# Mutations in a minibinder against an ecdysozoan peptidylprolyl isomerase

The binder covered a surface of strands and loops on a peptidylprolyl isomerase from Ecdysozoa, where aromatic and aliphatic side chains lay among charged and polar ones. All structures and outcomes below were computed, and none was tested experimentally.

Target sequence: MSVEIETMSEGDKSTFPKDGQKVSCHYVLTLQNGKKVDSSRDRGRPFQFTMGKNEVIKGWENGLARMSVGQRAKVTIQPDMGYGSHGVPGCIPPNSVLTFDIELLRVD

Starting sequence of the 73-residue helical binder: MSLEEIREELLKRFKGEEVQKAIDLVFKFFKENGGDPEKAGEKLVEEVKKRRNELPDTPFVFHIWYLFADALE

In silico complex, binder last:
């Protein structure tokens, strides 16, 4: 599937992000060659976005909708739900599979 | 779609302040780099990583870049 989730730590299994809710999370993005591309943990603050507004890539909305608060997971996103054939010049090559270590902290 | 139409569509779709700043940033870098998507993207990534506490968060900038690049096709 285009978005696969491998649980590292279980969440509450009851509180899942819904459209319109603000999501707070930590993430680390790694390419398949092991290169760390980006990390909210290195910035020292959580990332926040609103679910269901297409503010983030499709794979994130798909993946986070299937994660409960407190869950930490390896989320593997195929390019068609990531950055596609464009990639991000100088950072993410075309047609990259994205590996995110995501920890869902809070839903408001 | 023309460049201006793409910009208008993105600003209409996204009302959040940080996401709108990401839109302005993407278009600024595209224009400043002569309309060259590859060069603009590389310079944008460089600046976002360098000034990460001043500029919009990376997931917004990268996603807006993707939408912009896709619309240019």
């Amino acid at each position: 599937m285009s978005v696969e989730i491998e649980t590292m730590s279980e969440g509450d299994k009851s509180t899942f992000p819904k459209d319109g809710q603000k999501v707070s999370c930590h993430y680390v993005l790694t390419l398949q060659n092991g290169k760390k591309v980006d990390s909210s943990r290195d910035r020292g603050r959580p990332f926040q976005f609103t679910m269901g507004k297409n503010e983030v890539i499709k794979g994130w909305e798909n993946g986070l909708a299937r994660m409960s608060v407190g869950q930490r997971a390896k989320v593997t996103i195929q390019p068609d739900m990531g950055y596609g054939s464009h990639g991000v010049p100088g950072c993410i090559p075309p047609n990259s599979v994205l590996t995110f270590d995501i920890e869902l902290l809070r839903v408001d | 779609m023309s460049l201006e139409e793409i910009r208008e569509e993105l600003l209409k779709r996204f009302k959040g302040e940080e996401v709108q700043k990401a839109i302005d940033l993407v278009f600024k870098f595209f224009k400043e780099n002569g309309g060259d998507p590859e060069k603009a993207g590389e310079k944008l990534v460089e600046e976002v990583k360098k000034r990460r506490n001043e500029l919009p968060d990376t997931p917004f900038v990268f996603h807006i870049w993707y939408l912009f690049a896709d619309a240019l096709e």

Each design added binder mutations to the working design, the best found up to that point, and was compared with it.

## 1. p.Thr58Ser

The helix 4 mutation p.Thr58Ser left predicted affinity essentially unchanged. Serine kept threonine's hydrogen bonds to target Asp38 and Arg43 and added one to Tyr27, but no longer packed against Asp38. The hydroxyl appeared sufficient for this polar patch. The starting sequence remained the working design.

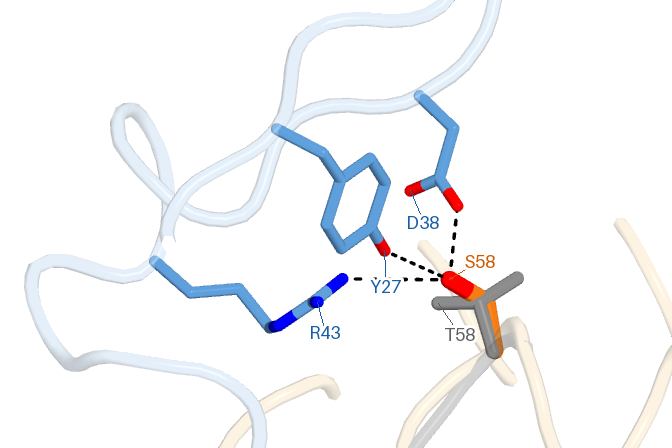
p.Thr58Ser with target Tyr27, Asp38 and Arg43, showing the old side chain in gray, the new in orange and target residues in blue. Throughout, dashed lines are the polar contacts of just the one model drawn; a bond that most other predictions lack is treated as absent in the text.

## 2. p.His63Ala

Predicted affinity decreased with p.His63Ala in helix 4. Histidine had hydrogen-bonded to target Asn54 and the backbone of Asn54 and Val56, while resting against Glu55, Val56 and Ile57. Alanine only touched Val56, suggesting that this loop needed a larger, polar partner. Histidine was retained.

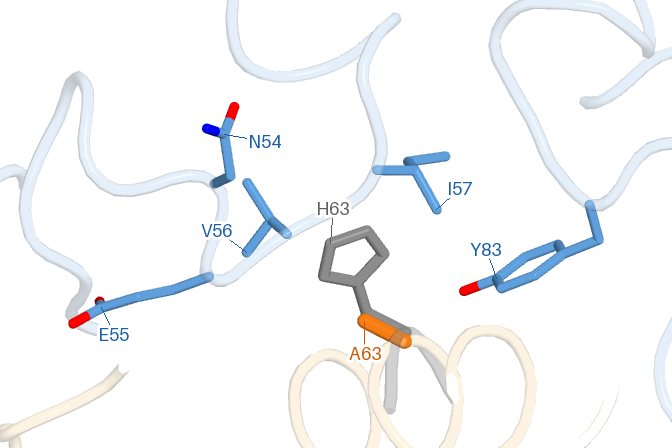
p.His63Ala with target Asn54, Glu55, Val56, Ile57 and Tyr83.

## 3. p.Val45Ile

The calculation was indifferent to p.Val45Ile in helix 3, which was not adopted. Both side chains lay against target Cys91, so the extra carbon found no new partner.

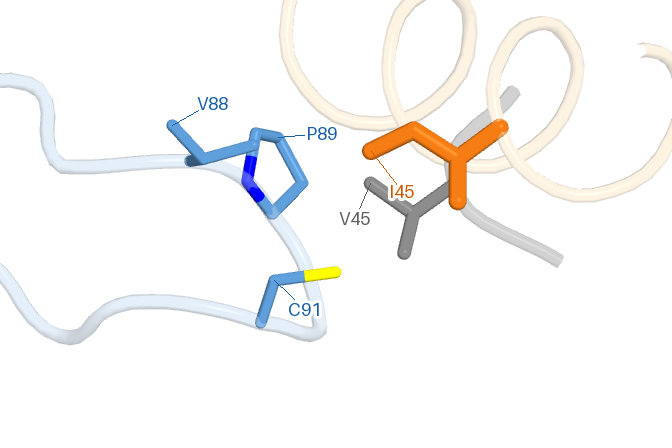
p.Val45Ile with target Val88, Pro89 and Cys91.

## 4. p.Phe62Ser

In helix 4, p.Phe62Ser was strongly disfavored by the calculation and discarded. Phenylalanine had nestled among target Tyr83, Val88, Cys91 and Ile92. Serine reached only Tyr83, and its hydrogen bond there apparently could not replace the burial of a hydrophobic ring.

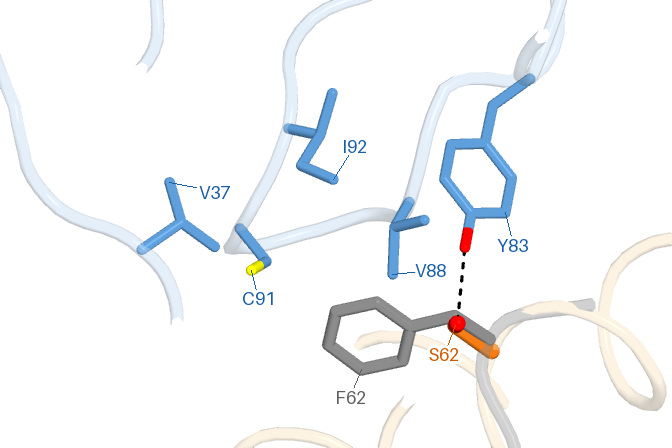
p.Phe62Ser with target Val37, Tyr83, Val88, Cys91 and Ile92.

## 5. p.Arg13Lys, p.Asn53Lys and p.Phe60Leu

Together, p.Arg13Lys (loop), p.Asn53Lys (helix 3) and p.Phe60Leu (helix 4) decreased predicted affinity and were dropped. Leucine kept phenylalanine's contact with target Glu55 but lost Phe47 and Phe49. Binder Lys13 still grazed target Asn54, while binder Lys53 lost a marginal contact with target Arg45. No individual effect could be separated.

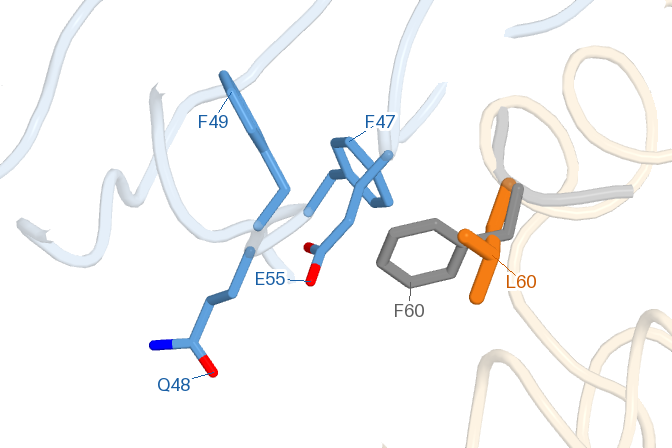
p.Phe60Leu with target Phe47, Gln48, Phe49 and Glu55.

## 6. p.Pro59Trp, p.Phe62Ile and p.Ala69Ser

Predicted affinity fell sharply when helix 4 carried p.Pro59Trp, p.Phe62Ile and p.Ala69Ser. Tryptophan extended beyond proline's partners, target Tyr27 and Phe47, to Leu29, Tyr83 and Phe100. Isoleucine lost target Tyr83 and Ile92, and serine hydrogen-bonded to target His86. The added contacts may have come at the expense of fit, and the combination was set aside.

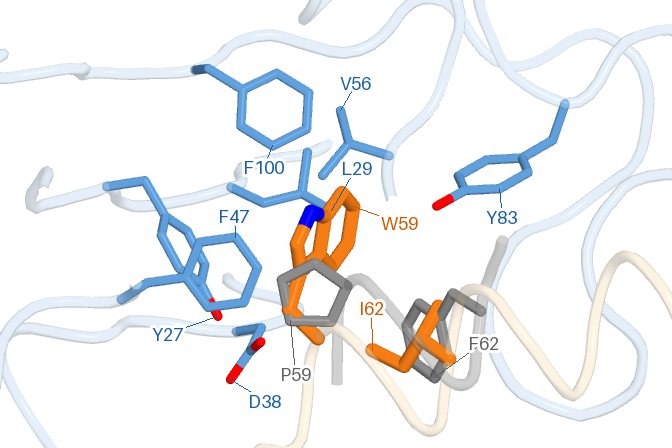
p.Pro59Trp and p.Phe62Ile with target Tyr27, Leu29, Asp38, Phe47, Val56, Tyr83 and Phe100.

## 7. p.Phe14Met, p.Gly41Arg and p.Phe60Ala

The calculation strongly disfavored p.Phe14Met (loop), p.Gly41Arg (helix 3) and p.Phe60Ala (helix 4) in combination, and none was kept. Methionine preserved contact with target Asn54 and Glu55, while alanine held only Phe47. Arginine settled against target Val88 and Pro89, and neighboring binder Glu42 lost Pro89. Either crowding there or reduced packing at position 60 could have contributed.

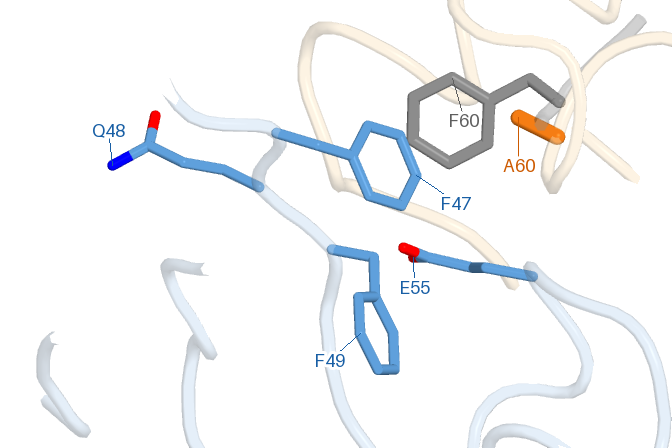
p.Phe60Ala with target Phe47, Gln48, Phe49 and Glu55.

## 8. p.Ala69Gln

With p.Ala69Gln in helix 4, predicted affinity held steady. Glutamine leaned on target His86 as alanine had, suggesting spare room but little to gain. Alanine stayed.

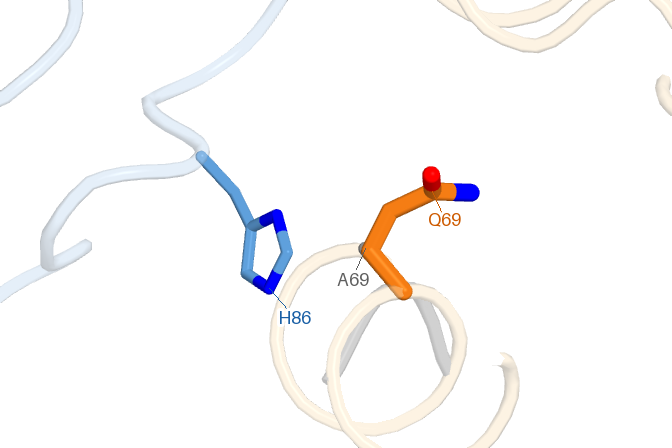
p.Ala69Gln with target His86.

## 9. p.Phe14Tyr, p.Pro59Asp and p.Tyr66Ile

Combining the loop mutation p.Phe14Tyr with p.Pro59Asp and p.Tyr66Ile in helix 4 greatly decreased predicted affinity. The new tyrosine hydrogen-bonded to the target backbone at Lys53 and Asn54, and isoleucine maintained contact with Tyr83 and His86. Aspartate gained a hydrogen bond to target Tyr27 and a salt bridge to Arg43, but sat near the like-charged Asp38. Burying a charge beside aromatic rings was a plausible cost, though not isolated. The design was abandoned.

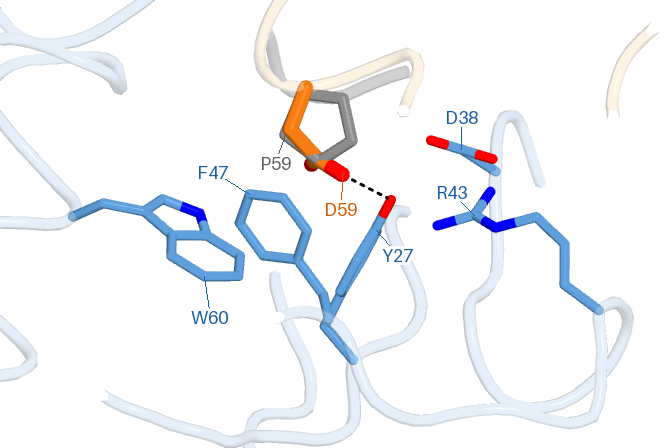
p.Pro59Asp with target Tyr27, Asp38, Arg43, Phe47 and Trp60.

## 10. p.Pro59Ala

On its own, p.Pro59Ala caused a large decrease in predicted affinity. Alanine still met target Tyr27 and Phe47, while binder Asp57 traded its salt bridge with target Arg45 for a hydrogen bond to Tyr27. These changes hardly explained so large an effect. Proline, which was retained, may have both fitted the aromatic surface and stiffened the start of helix 4, consistent with the earlier tryptophan and aspartate designs.

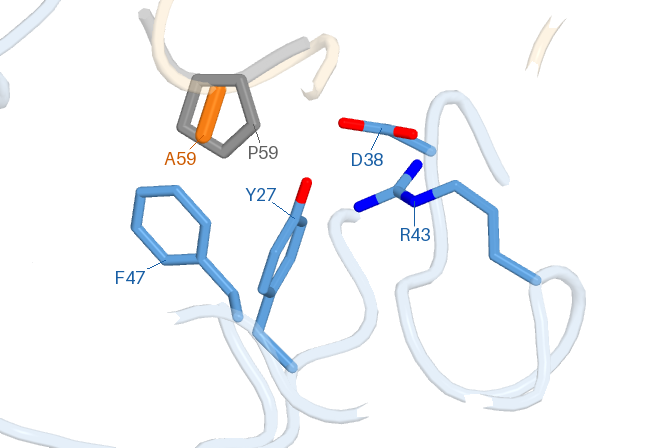
p.Pro59Ala with target Tyr27, Asp38, Arg43 and Phe47.

## 11. p.Lys49Glu

The charge reversal p.Lys49Glu in helix 3 was neither favored nor disfavored, and was not kept. Lysine had only brushed target Val37 and Cys91, and glutamate had no stable partner, as suited a peripheral position.

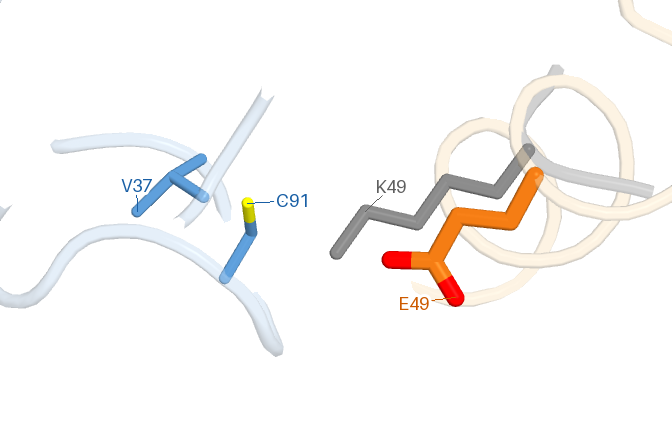
p.Lys49Glu with target Val37 and Cys91.

## 12. p.Gly41Asp, p.Glu42Val and p.Glu73Asn

A steep drop in predicted affinity followed p.Gly41Asp and p.Glu42Val in helix 3 together with p.Glu73Asn at the C-terminus. Both helix positions lost touch with target Pro89, and asparagine scarcely reached target His86, against which glutamate had rested. Weaker coverage of this target loop may have been responsible. The working design was unchanged.

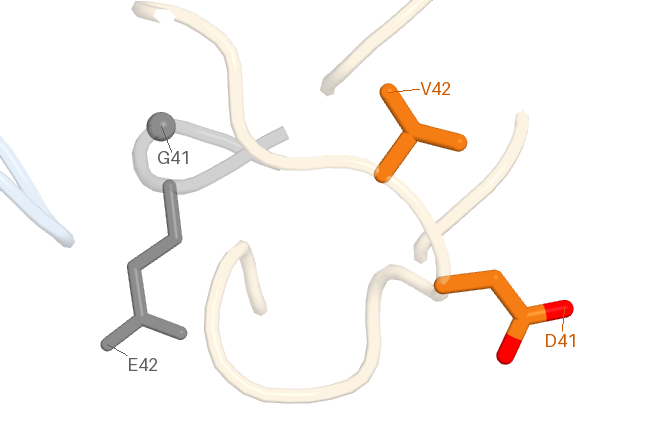
p.Glu42Val and p.Gly41Asp, with the old binder overlaid on the new pose and no target residue near enough to draw.

## 13. p.Phe60Val

Predicted affinity was about the same with p.Phe60Val in helix 4, which was not adopted. Valine kept target Phe47 but gave up Phe49 and Glu55. The ring therefore seemed dispensable, and its loss alone was an unlikely explanation for designs 5 and 7.

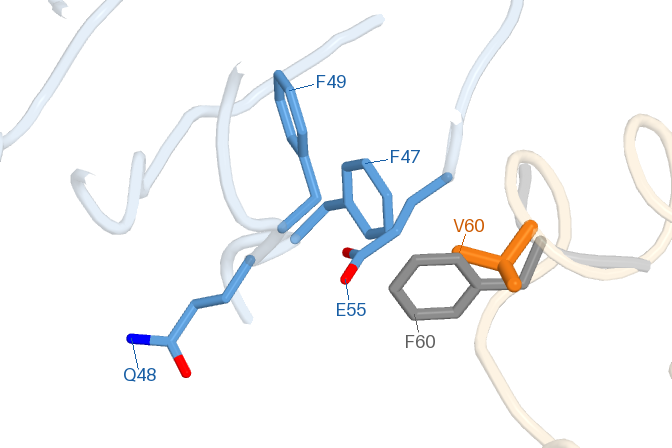
p.Phe60Val with target Phe47, Gln48, Phe49 and Glu55.

## 14. p.Arg13Pro

The loop mutation p.Arg13Pro increased predicted affinity and entered the working design. Arginine had grazed target Asn54, whereas proline made no lasting contact. Elsewhere, binder His63 gained packing against Asn54, and binder Thr58 lost its hydrogen bond to target Arg43. Both shifts had also occurred in a disfavored design, so contacts did not explain the gain. Proline may have restrained the binder loop.

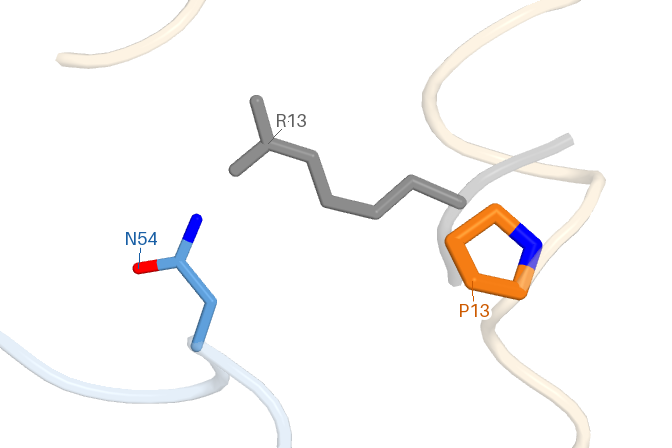
p.Arg13Pro with target Asn54.

## 15. p.His63Val, p.Tyr66Ala and p.Leu67Met

The helix 4 mutations p.His63Val, p.Tyr66Ala and p.Leu67Met were heavily disfavored by the calculation and were not carried forward. Valine packed against target Glu55, Val56 and Ile57 but could not form histidine's hydrogen bonds. Alanine lost tyrosine's contacts with target Tyr83 and His86, and methionine lost a faint one with Asn54. The result agreed with design 2, although the losses could not be apportioned.

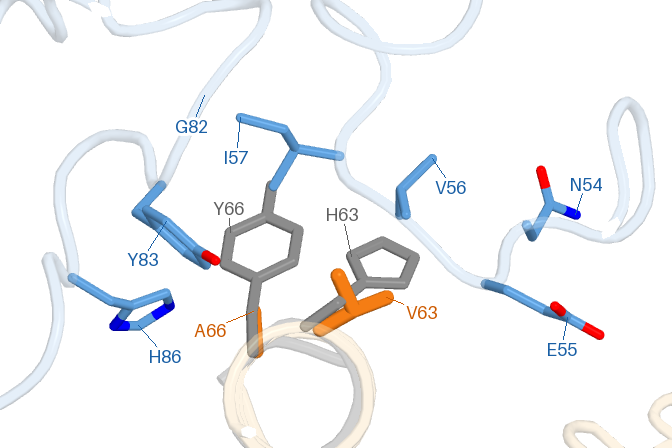
p.His63Val and p.Tyr66Ala with target Asn54, Glu55, Val56, Ile57, Gly82, Tyr83 and His86.

## 16. p.Val45Trp

Introducing p.Val45Trp into helix 3 made no appreciable difference to predicted affinity. Tryptophan kept target Cys91 and added packing and a backbone hydrogen bond at Gly90, while binder Trp65 lost target Val88. As with isoleucine, extra bulk seemed tolerated but unrewarded, and valine remained.

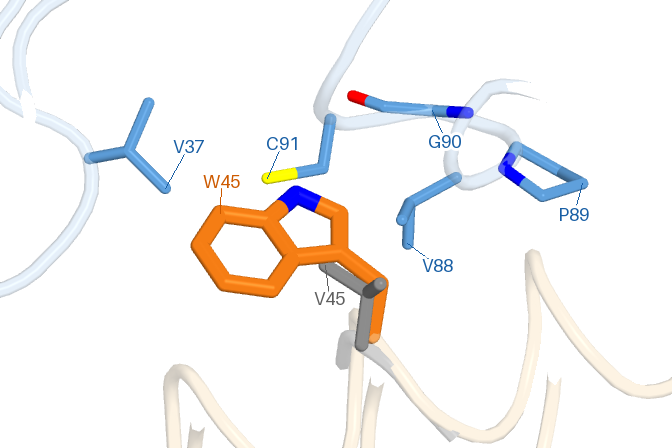
p.Val45Trp with target Val37, Val88, Pro89, Gly90 and Cys91.

## 17. p.Phe14Ile, p.Trp65Tyr and p.Asp70Val

The calculation favored p.Phe14Ile in the loop together with p.Trp65Tyr and p.Asp70Val in helix 4, and all entered the working design. Isoleucine kept target Asn54 but lost Glu55. Tyrosine kept target Val88 and Pro89 while releasing His86 and Gly87. Valine, like aspartate, only skimmed target His86. The reduced contacts did not account for the gain, and no single mutation could be credited.

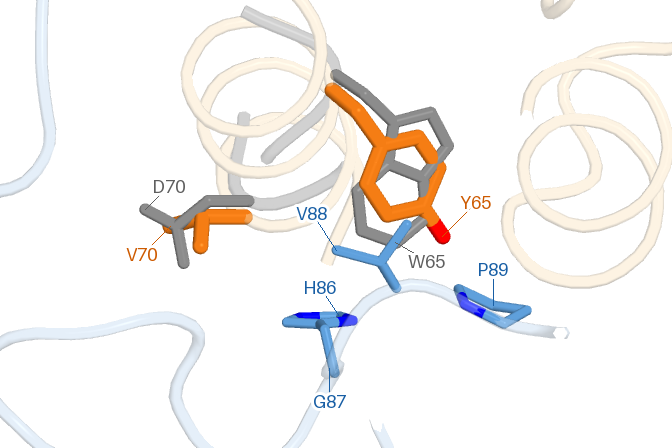
p.Trp65Tyr and p.Asp70Val with target His86, Gly87, Val88 and Pro89.

## Final design and the preferences of the target

Design 17 was the best overall, carrying p.Arg13Pro, p.Phe14Ile, p.Trp65Tyr and p.Asp70Val. Its predicted affinity was far above that of the starting binder, and its interface was modelled with confidence.

Final sequence: MSLEEIREELLKPIKGEEVQKAIDLVFKFFKENGGDPEKAGEKLVEEVKKRRNELPDTPFVFHIYYLFAVALE

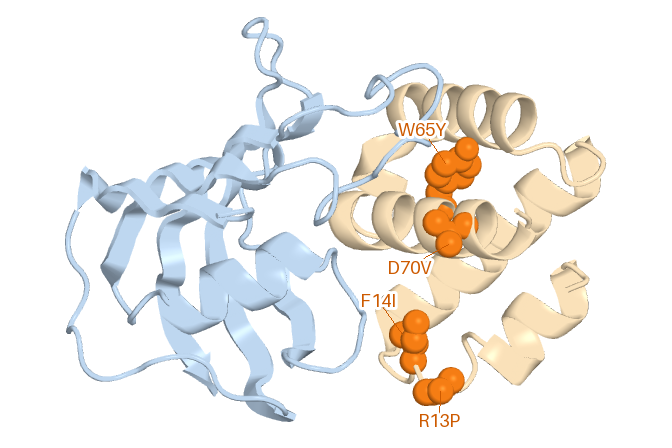
The whole final complex, with the target in pale blue, the binder in pale orange and side chains differing from the start as orange spheres.

The predictions favored an interface carried by binder helix 4. It needed proline at position 59 against target Tyr27 and Phe47, a large hydrophobic ring at 62 among target Tyr83, Val88, Cys91 and Ile92, and a hydrogen-bonding histidine at 63 against the target loop from Asn54 to Ile57. Threonine or serine suited position 58 beside target Asp38, and binder positions 45, 49, 60 and 69 each tolerated at least one substitution.

Gains came from the margins: proline at binder position 13, and Ile14, Tyr65 and Val70 as a group. Evidence for keeping binder Gly41, Glu42, Tyr66 and Glu73 came only from combined mutations. The predictions argued against replacing Pro59, shrinking Phe62 or His63, and adding bulk or hydrogen bonds merely to make more contacts.